Researcher: The target is a DUF2218 domain-containing protein from Stappiaceae. Its site is mostly helical, mixing aromatic and charged side chains.

Target sequence: MFIVTTTAETASASKYLQQLCKHFAHKVPAEWDSASGKVCFPFGSCRMEASPTSLTIRCEADEEQKIDRMKYVIDDHLERFAWREKLTLEWCGPDSSRQD

Starting nanobody: EVQLVESGGGLVQPGRSLTLSCAASGFTVSDNVMGWYRQAPGKQRELVAAISRTKINYADSVKGRFTISRDNAKNSIYLQMNSLRPEDTALYYCARIDLDITDDKMVWGQGTQVTVSS

The predicted pose of the binder on its target:
């Protein structure tokens, strides 16, 4: 299992989290509230946490190319939602983890 | 039908250069995220370089030595590989990193072998 994480500084974290989850929910299973969310893509899963100052996104998949796909899917959509502040993501990882 | 066809692989000595090409059909490369992956024996495929509408990314191990580019007129992407090392030896794949979230399929080419050896 591979994991990547990004934390973006923004005062609009909850807004973007909800926009992302709501958008993805039209096509894939997603659950969210104003502070947290989870999206289940066919190629992996993504969890989001919003604080007053930051948006944290954590993605997991069983293959590295699936991680790459989630990163680019999320980058593409967030850039569109956050175009006014030109928010860009810097991803850390992938790291391997035990599935316990 | 969507296809990716790689070419340009070969056997080269350390320090030399190669250019890989990937011709796409059935979709437009400029509308997609395109990437080069490589797979060494006994290893998983790893991303080498990717090009999107807005950015280019490189693996740390190739940064400064490899350059990804796109030719929209030929619907193709390229990987210029300079200062090749034995550890660059791998099967190199062209891929479309699909942004359609409704399935788990990626589009892959057949691969082209690059062998760096004295």
């Amino acid at each position: 299992m591979f994991i990547v994480t990004t934390t973006a500084e923004t005062a609009s974290a909850s807004k973007y989290l909800q926009q992302l989850c709501k958008h993805f929910a039209h096509k894939v299973p997603a659950e969210w509230d104003s502070a947290s969310g989870k999206v289940c893509f066919p190629f992996g899963s993504c969890r989001m946490e919003a604080s007053p100052t930051s948006l944290t996104i954590r993605c997991e998949a069983d293959e590295e190319q699936k991680i790459d796909r989630m990163k680019y899917v999320i980058d593409d959509h967030l850039e569109r939602f956050a175009w006014r502040e030109k928010l860009t993501l810097e991803w850390c990882g992938p790291d391997s983890s035990r599935q316990d | 039908e969507v296809q990716l066809v790689e070419s340009g692989g070969g056997l080269v000595q350390p320090g030399r250069s190669l250019t890989l090409s990937c011709a796409a059909s059935g979709f437009t490369v400029s509308d997609n995220v395109m990437g080069w992956y490589r797979q060494a024996p006994g290893k998983q495929r790893e991303l080498v370089a990717a090009i999107s509408r807005t950015k280019i990314n490189y693996a740390d191990s190739v940064k400064g030595r490899f350059t990804i580019s796109r030719d929209n007129a030929k619907n193709s992407i390229y990987l210029q590989m300079n200062s090749l090392r034995p550890e660059d030896t791998a099967l190199y794949y062209c891929a479309r990193i699909d942004l359609d979230i409704t399935d788990d399929k990626m589009v892959w080419g057949q691969g082209t072998q690059v062998t760096v050896s004295s």

Modeller: All structures and binding effects here are computed, not measured. Each step makes substitutions in the running best binder, initially this nanobody.

Researcher: Assume V to T at position 33, R to Y at 53, I to L at 97 and I to Y at 101. Does predicted binding drop?

Modeller: Yes, it drops. Binder V33 and I97 lay against target Y72, R53 paired with target D76, and I101 sat among target F24, K27, V28, F41, F43 and V73. The variant cannot be placed reliably, and no single substitution takes the blame.

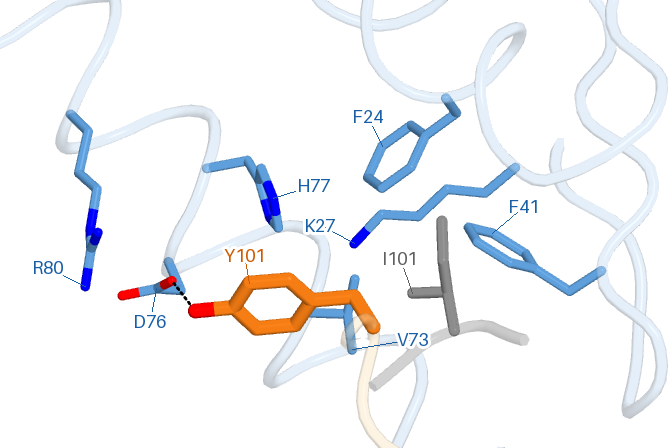
I to Y at position 101 near target F24, F41 and V73, with the old side chain gray, the new orange and the target blue. The close-ups each come from a single predicted structure, whose polar contacts are dashed; a bond that most other predictions lack is treated as absent in the text.

Researcher: Does D to S at position 103 gain or lose affinity?

Modeller: Neither, as predicted, so aspartate stays. Serine loses the salt bridge to target R69 but keeps the backbone hydrogen bond, suggesting the charge is dispensable.

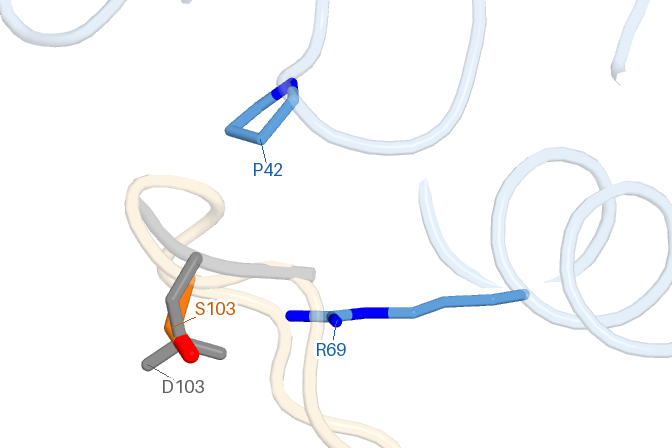
D to S at position 103, with target P42 and R69.

Researcher: Is the effect of R to S at position 53 positive, negative or null?

Modeller: Negative for predicted affinity. The new pose is uncertain, but arginine's salt bridge to target D76 probably outweighs its closeness to positively charged target R80.

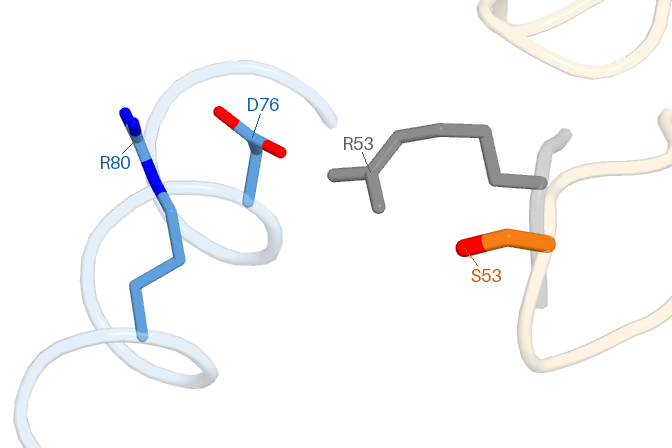
R to S at position 53, with target D76 and R80.

Researcher: Would N to H at position 57, I to F at 101, D to T at 103 and D to L at 104 disrupt binding?

Modeller: Yes, modelled binding weakens. The original residues touched target Y72, R69 and the hydrophobic patch around F43. Without a dependable new pose, the cause is unresolved.

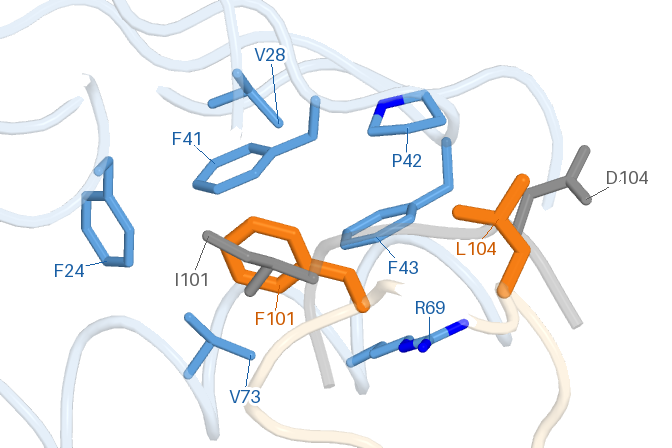
I to F at position 101 and D to L at 104, with target F24, P42 and F43.

Researcher: For tighter binding, is N to D at position 57, T to S at 102 and D to T at 103 worth synthesizing?

Modeller: Likely so: predicted binding improves, making this the running best. Binder D57 keeps the hydrogen bond to target Y72, S102 now only grazes target K27, and T103 gives up the salt bridge to target R69. Binder K105 also loses its bond there. These contacts don't explain the gain.

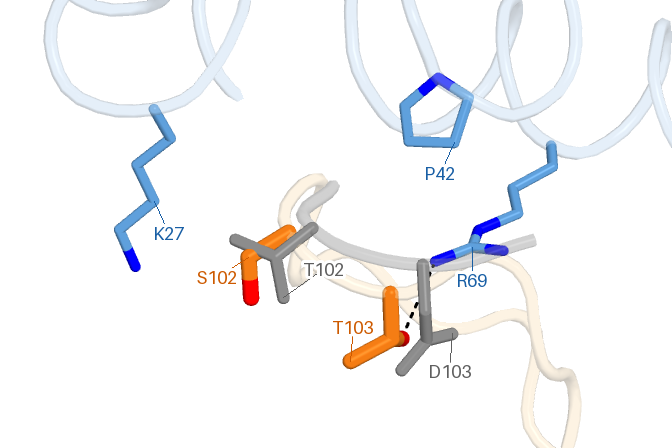
D to T at position 103 and T to S at 102, with target K27, P42 and R69.

Researcher: Classify D to R at position 104: enhancing, neutral or detrimental?

Modeller: Enhancing in the prediction, and carried forward. Arginine still rests on target P42 and adds hydrogen bonds, to that proline's backbone and from its own backbone to target R69, which plausibly help.

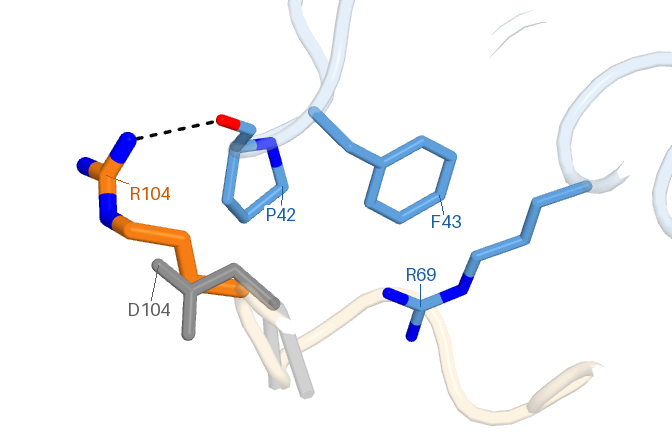
D to R at position 104, with target P42, F43 and R69.

Researcher: Assume S to T at position 52. Is binding predicted to drop?

Modeller: No, it is predicted to rise, and threonine is kept. Serine had no lasting contact, whereas threonine leans on target Y72, probably helped by its extra methyl group.

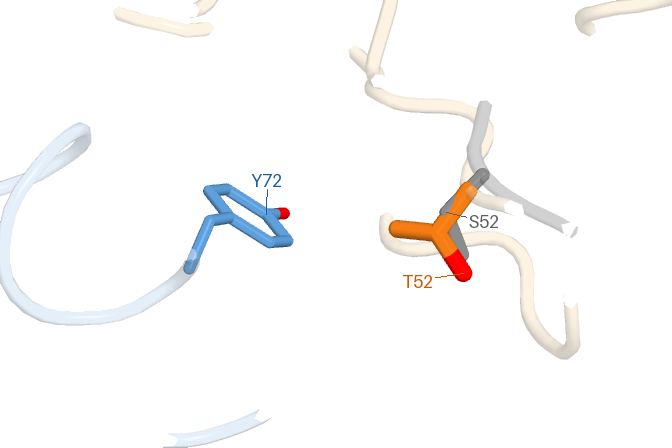
S to T at position 52, with target Y72.

Researcher: Tell me whether L to N at position 99 gains or loses affinity.

Modeller: Neither; computed affinity is about level, so leucine stays. Asparagine trades packing against target Y72, V73 and D76 for hydrogen bonds to target R69, while binder D98 loses its own bond there. The changes may cancel.

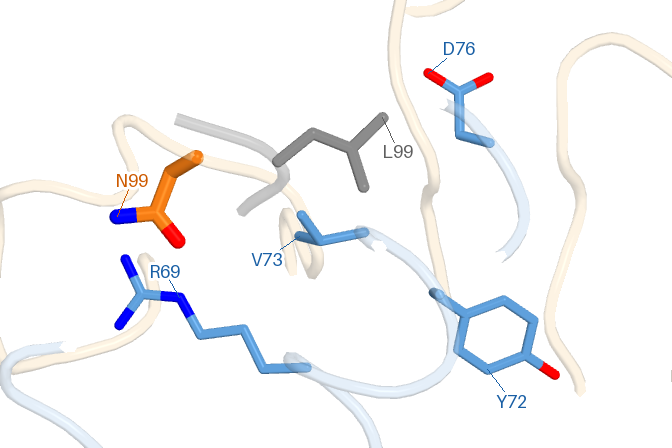
L to N at position 99, with target R69, Y72, V73 and D76.

Researcher: Take K to R at position 55, D to T at 98, L to N at 99 and M to E at 106. Positive, negative or null?

Modeller: Positive for predicted affinity, and all four carry forward. Binder R55 preserves the salt bridge to target D75. Binder T98 now covers target Y72 and V73 while N99 bonds to target R69, so threonine may replace leucine's packing. Binder E106 loses methionine's contacts with target Q65 and R69 and sits near like-charged target E63. No substitution earns the credit alone.

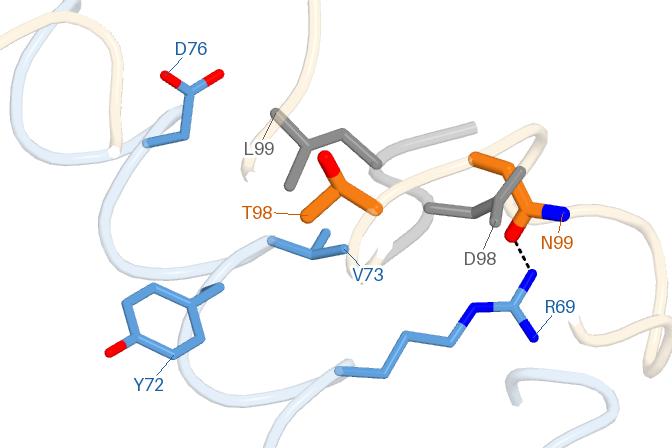
D to T at position 98 and L to N at 99, with target R69, Y72 and V73.

Researcher: Would N to S at position 99 disrupt binding?

Modeller: No, modelled binding looks undisturbed. Both small polar side chains hydrogen-bond to target R69. Asparagine stays.

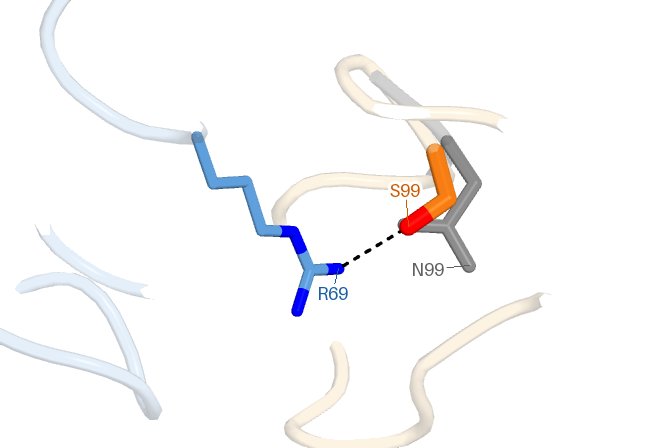
N to S at position 99, with target R69.

Researcher: Is D to V at position 100 worth synthesizing?

Modeller: No, it is expected to bind far worse. Aspartate's backbone bonded to target R69, and the variant has no trustworthy pose. Branched, nonpolar valine may distort the CDR3 loop, though the contacts don't establish that.

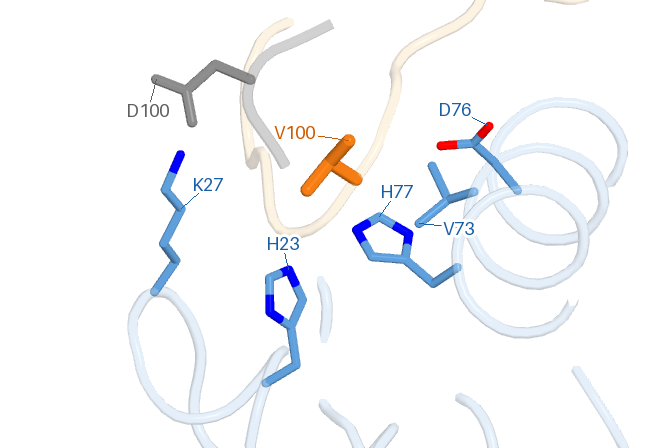
D to V at position 100, overlaid on the earlier pose, with target H23, K27 and H77.

Researcher: How would you classify N to I at position 99?

Modeller: Strongly detrimental to predicted binding. Isoleucine swaps the bond to target R69 for packing against target Y72, V73 and D76, while binder D57 and T98 stop packing against that tyrosine. Leucine was tolerated earlier, so the trouble may be isoleucine's shape or competition with T98.

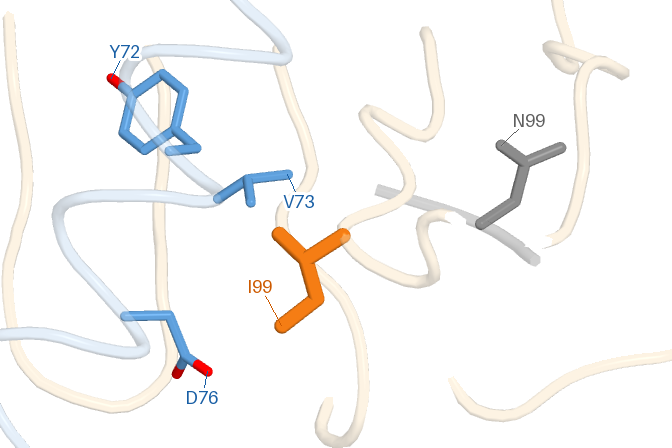
N to I at position 99, the old binder overlaid on the new pose, with target Y72, V73 and D76.

Researcher: Assume I to L at position 97 alone. Does binding drop?

Modeller: No, it is predicted to stay about level, and isoleucine remains. Leucine lets go of target R69 but still meets target Y72, which may suffice.

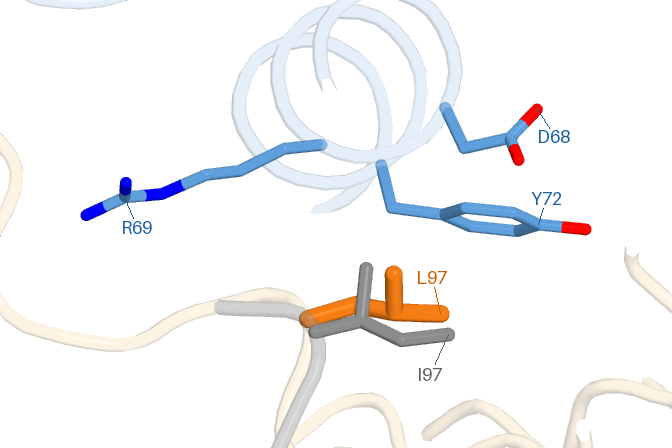
I to L at position 97, with target D68, R69 and Y72.

Researcher: With R to S at position 55, D to G at 57 and T to I at 103, is affinity gained or lost?

Modeller: Much predicted affinity is lost. The old residues bonded to target D75, Y72 and R69 respectively. Losing polar anchors may matter, but no reliable structure emerges to show it.

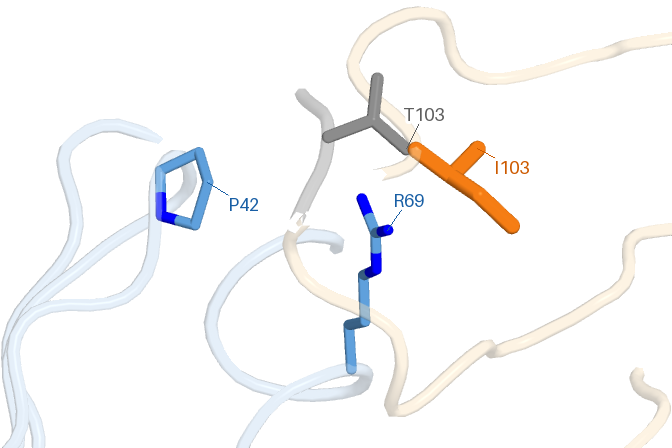
T to I at position 103, overlaid on the earlier pose, with target P42 and R69.

Researcher: What is the effect of D to E at position 57, I to Y at 101, T to E at 103 and E to Y at 106?

Modeller: Strongly negative in the prediction, with the pose uncertain. Tyrosine may fit poorly where binder I101 met the target's hydrophobic patch, but the other three side chains also grow, so the blame can't be assigned.

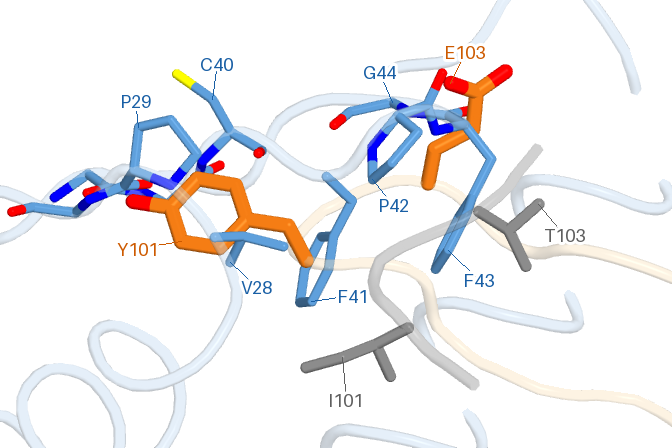
I to Y at position 101 and T to E at 103, overlaid on the earlier pose, with target V28, F41 and F43.

Researcher: Would I to Q at position 97 disrupt binding?

Modeller: Yes, predicted binding falls sharply, leaving no convincing pose. Isoleucine lay against target R69 and Y72. Since leucine is tolerated, this position seems to need a nonpolar side chain.

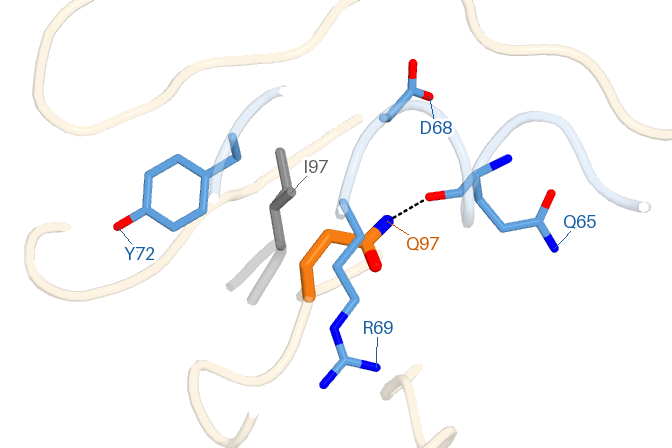
I to Q at position 97, with target Q65, D68, R69 and Y72.

Researcher: Which design is best overall?

Modeller: The running best from step nine, predicted to bind far better than the start: EVQLVESGGGLVQPGRSLTLSCAASGFTVSDNVMGWYRQAPGKQRELVAAITRTRIDYADSVKGRFTISRDNAKNSIYLQMNSLRPEDTALYYCARITNDISTRKEVWGQGTQVTVSS

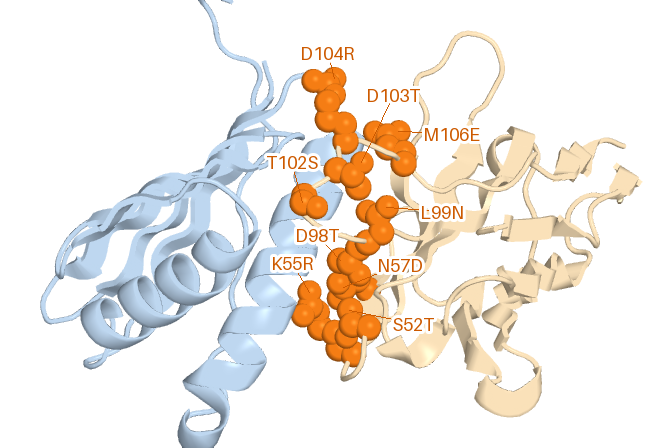
The final complex, target pale blue and binder pale orange, with side chains that differ from the start as orange spheres.

Researcher: What does this target want from a binder?

Modeller: The predictions favor surrounding target Y72 with compact side chains, including binder V33, T52 and T98, plus isoleucine or leucine at 97 and a hydrogen bond from 57. Target R69 takes bonds from the CDR3 backbone and from asparagine or serine at binder 99. Binder I101 covers the hydrophobic patch, binder R53 and R55 pair with target D76, E79 and D75, and arginine is preferred to aspartate at binder 104, beside target P42.

In the binder, they disfavor serine at 53, glutamine at 97, isoleucine at 99 and valine at 100. Aromatics at 101 are suspect too, though they appear only alongside other substitutions.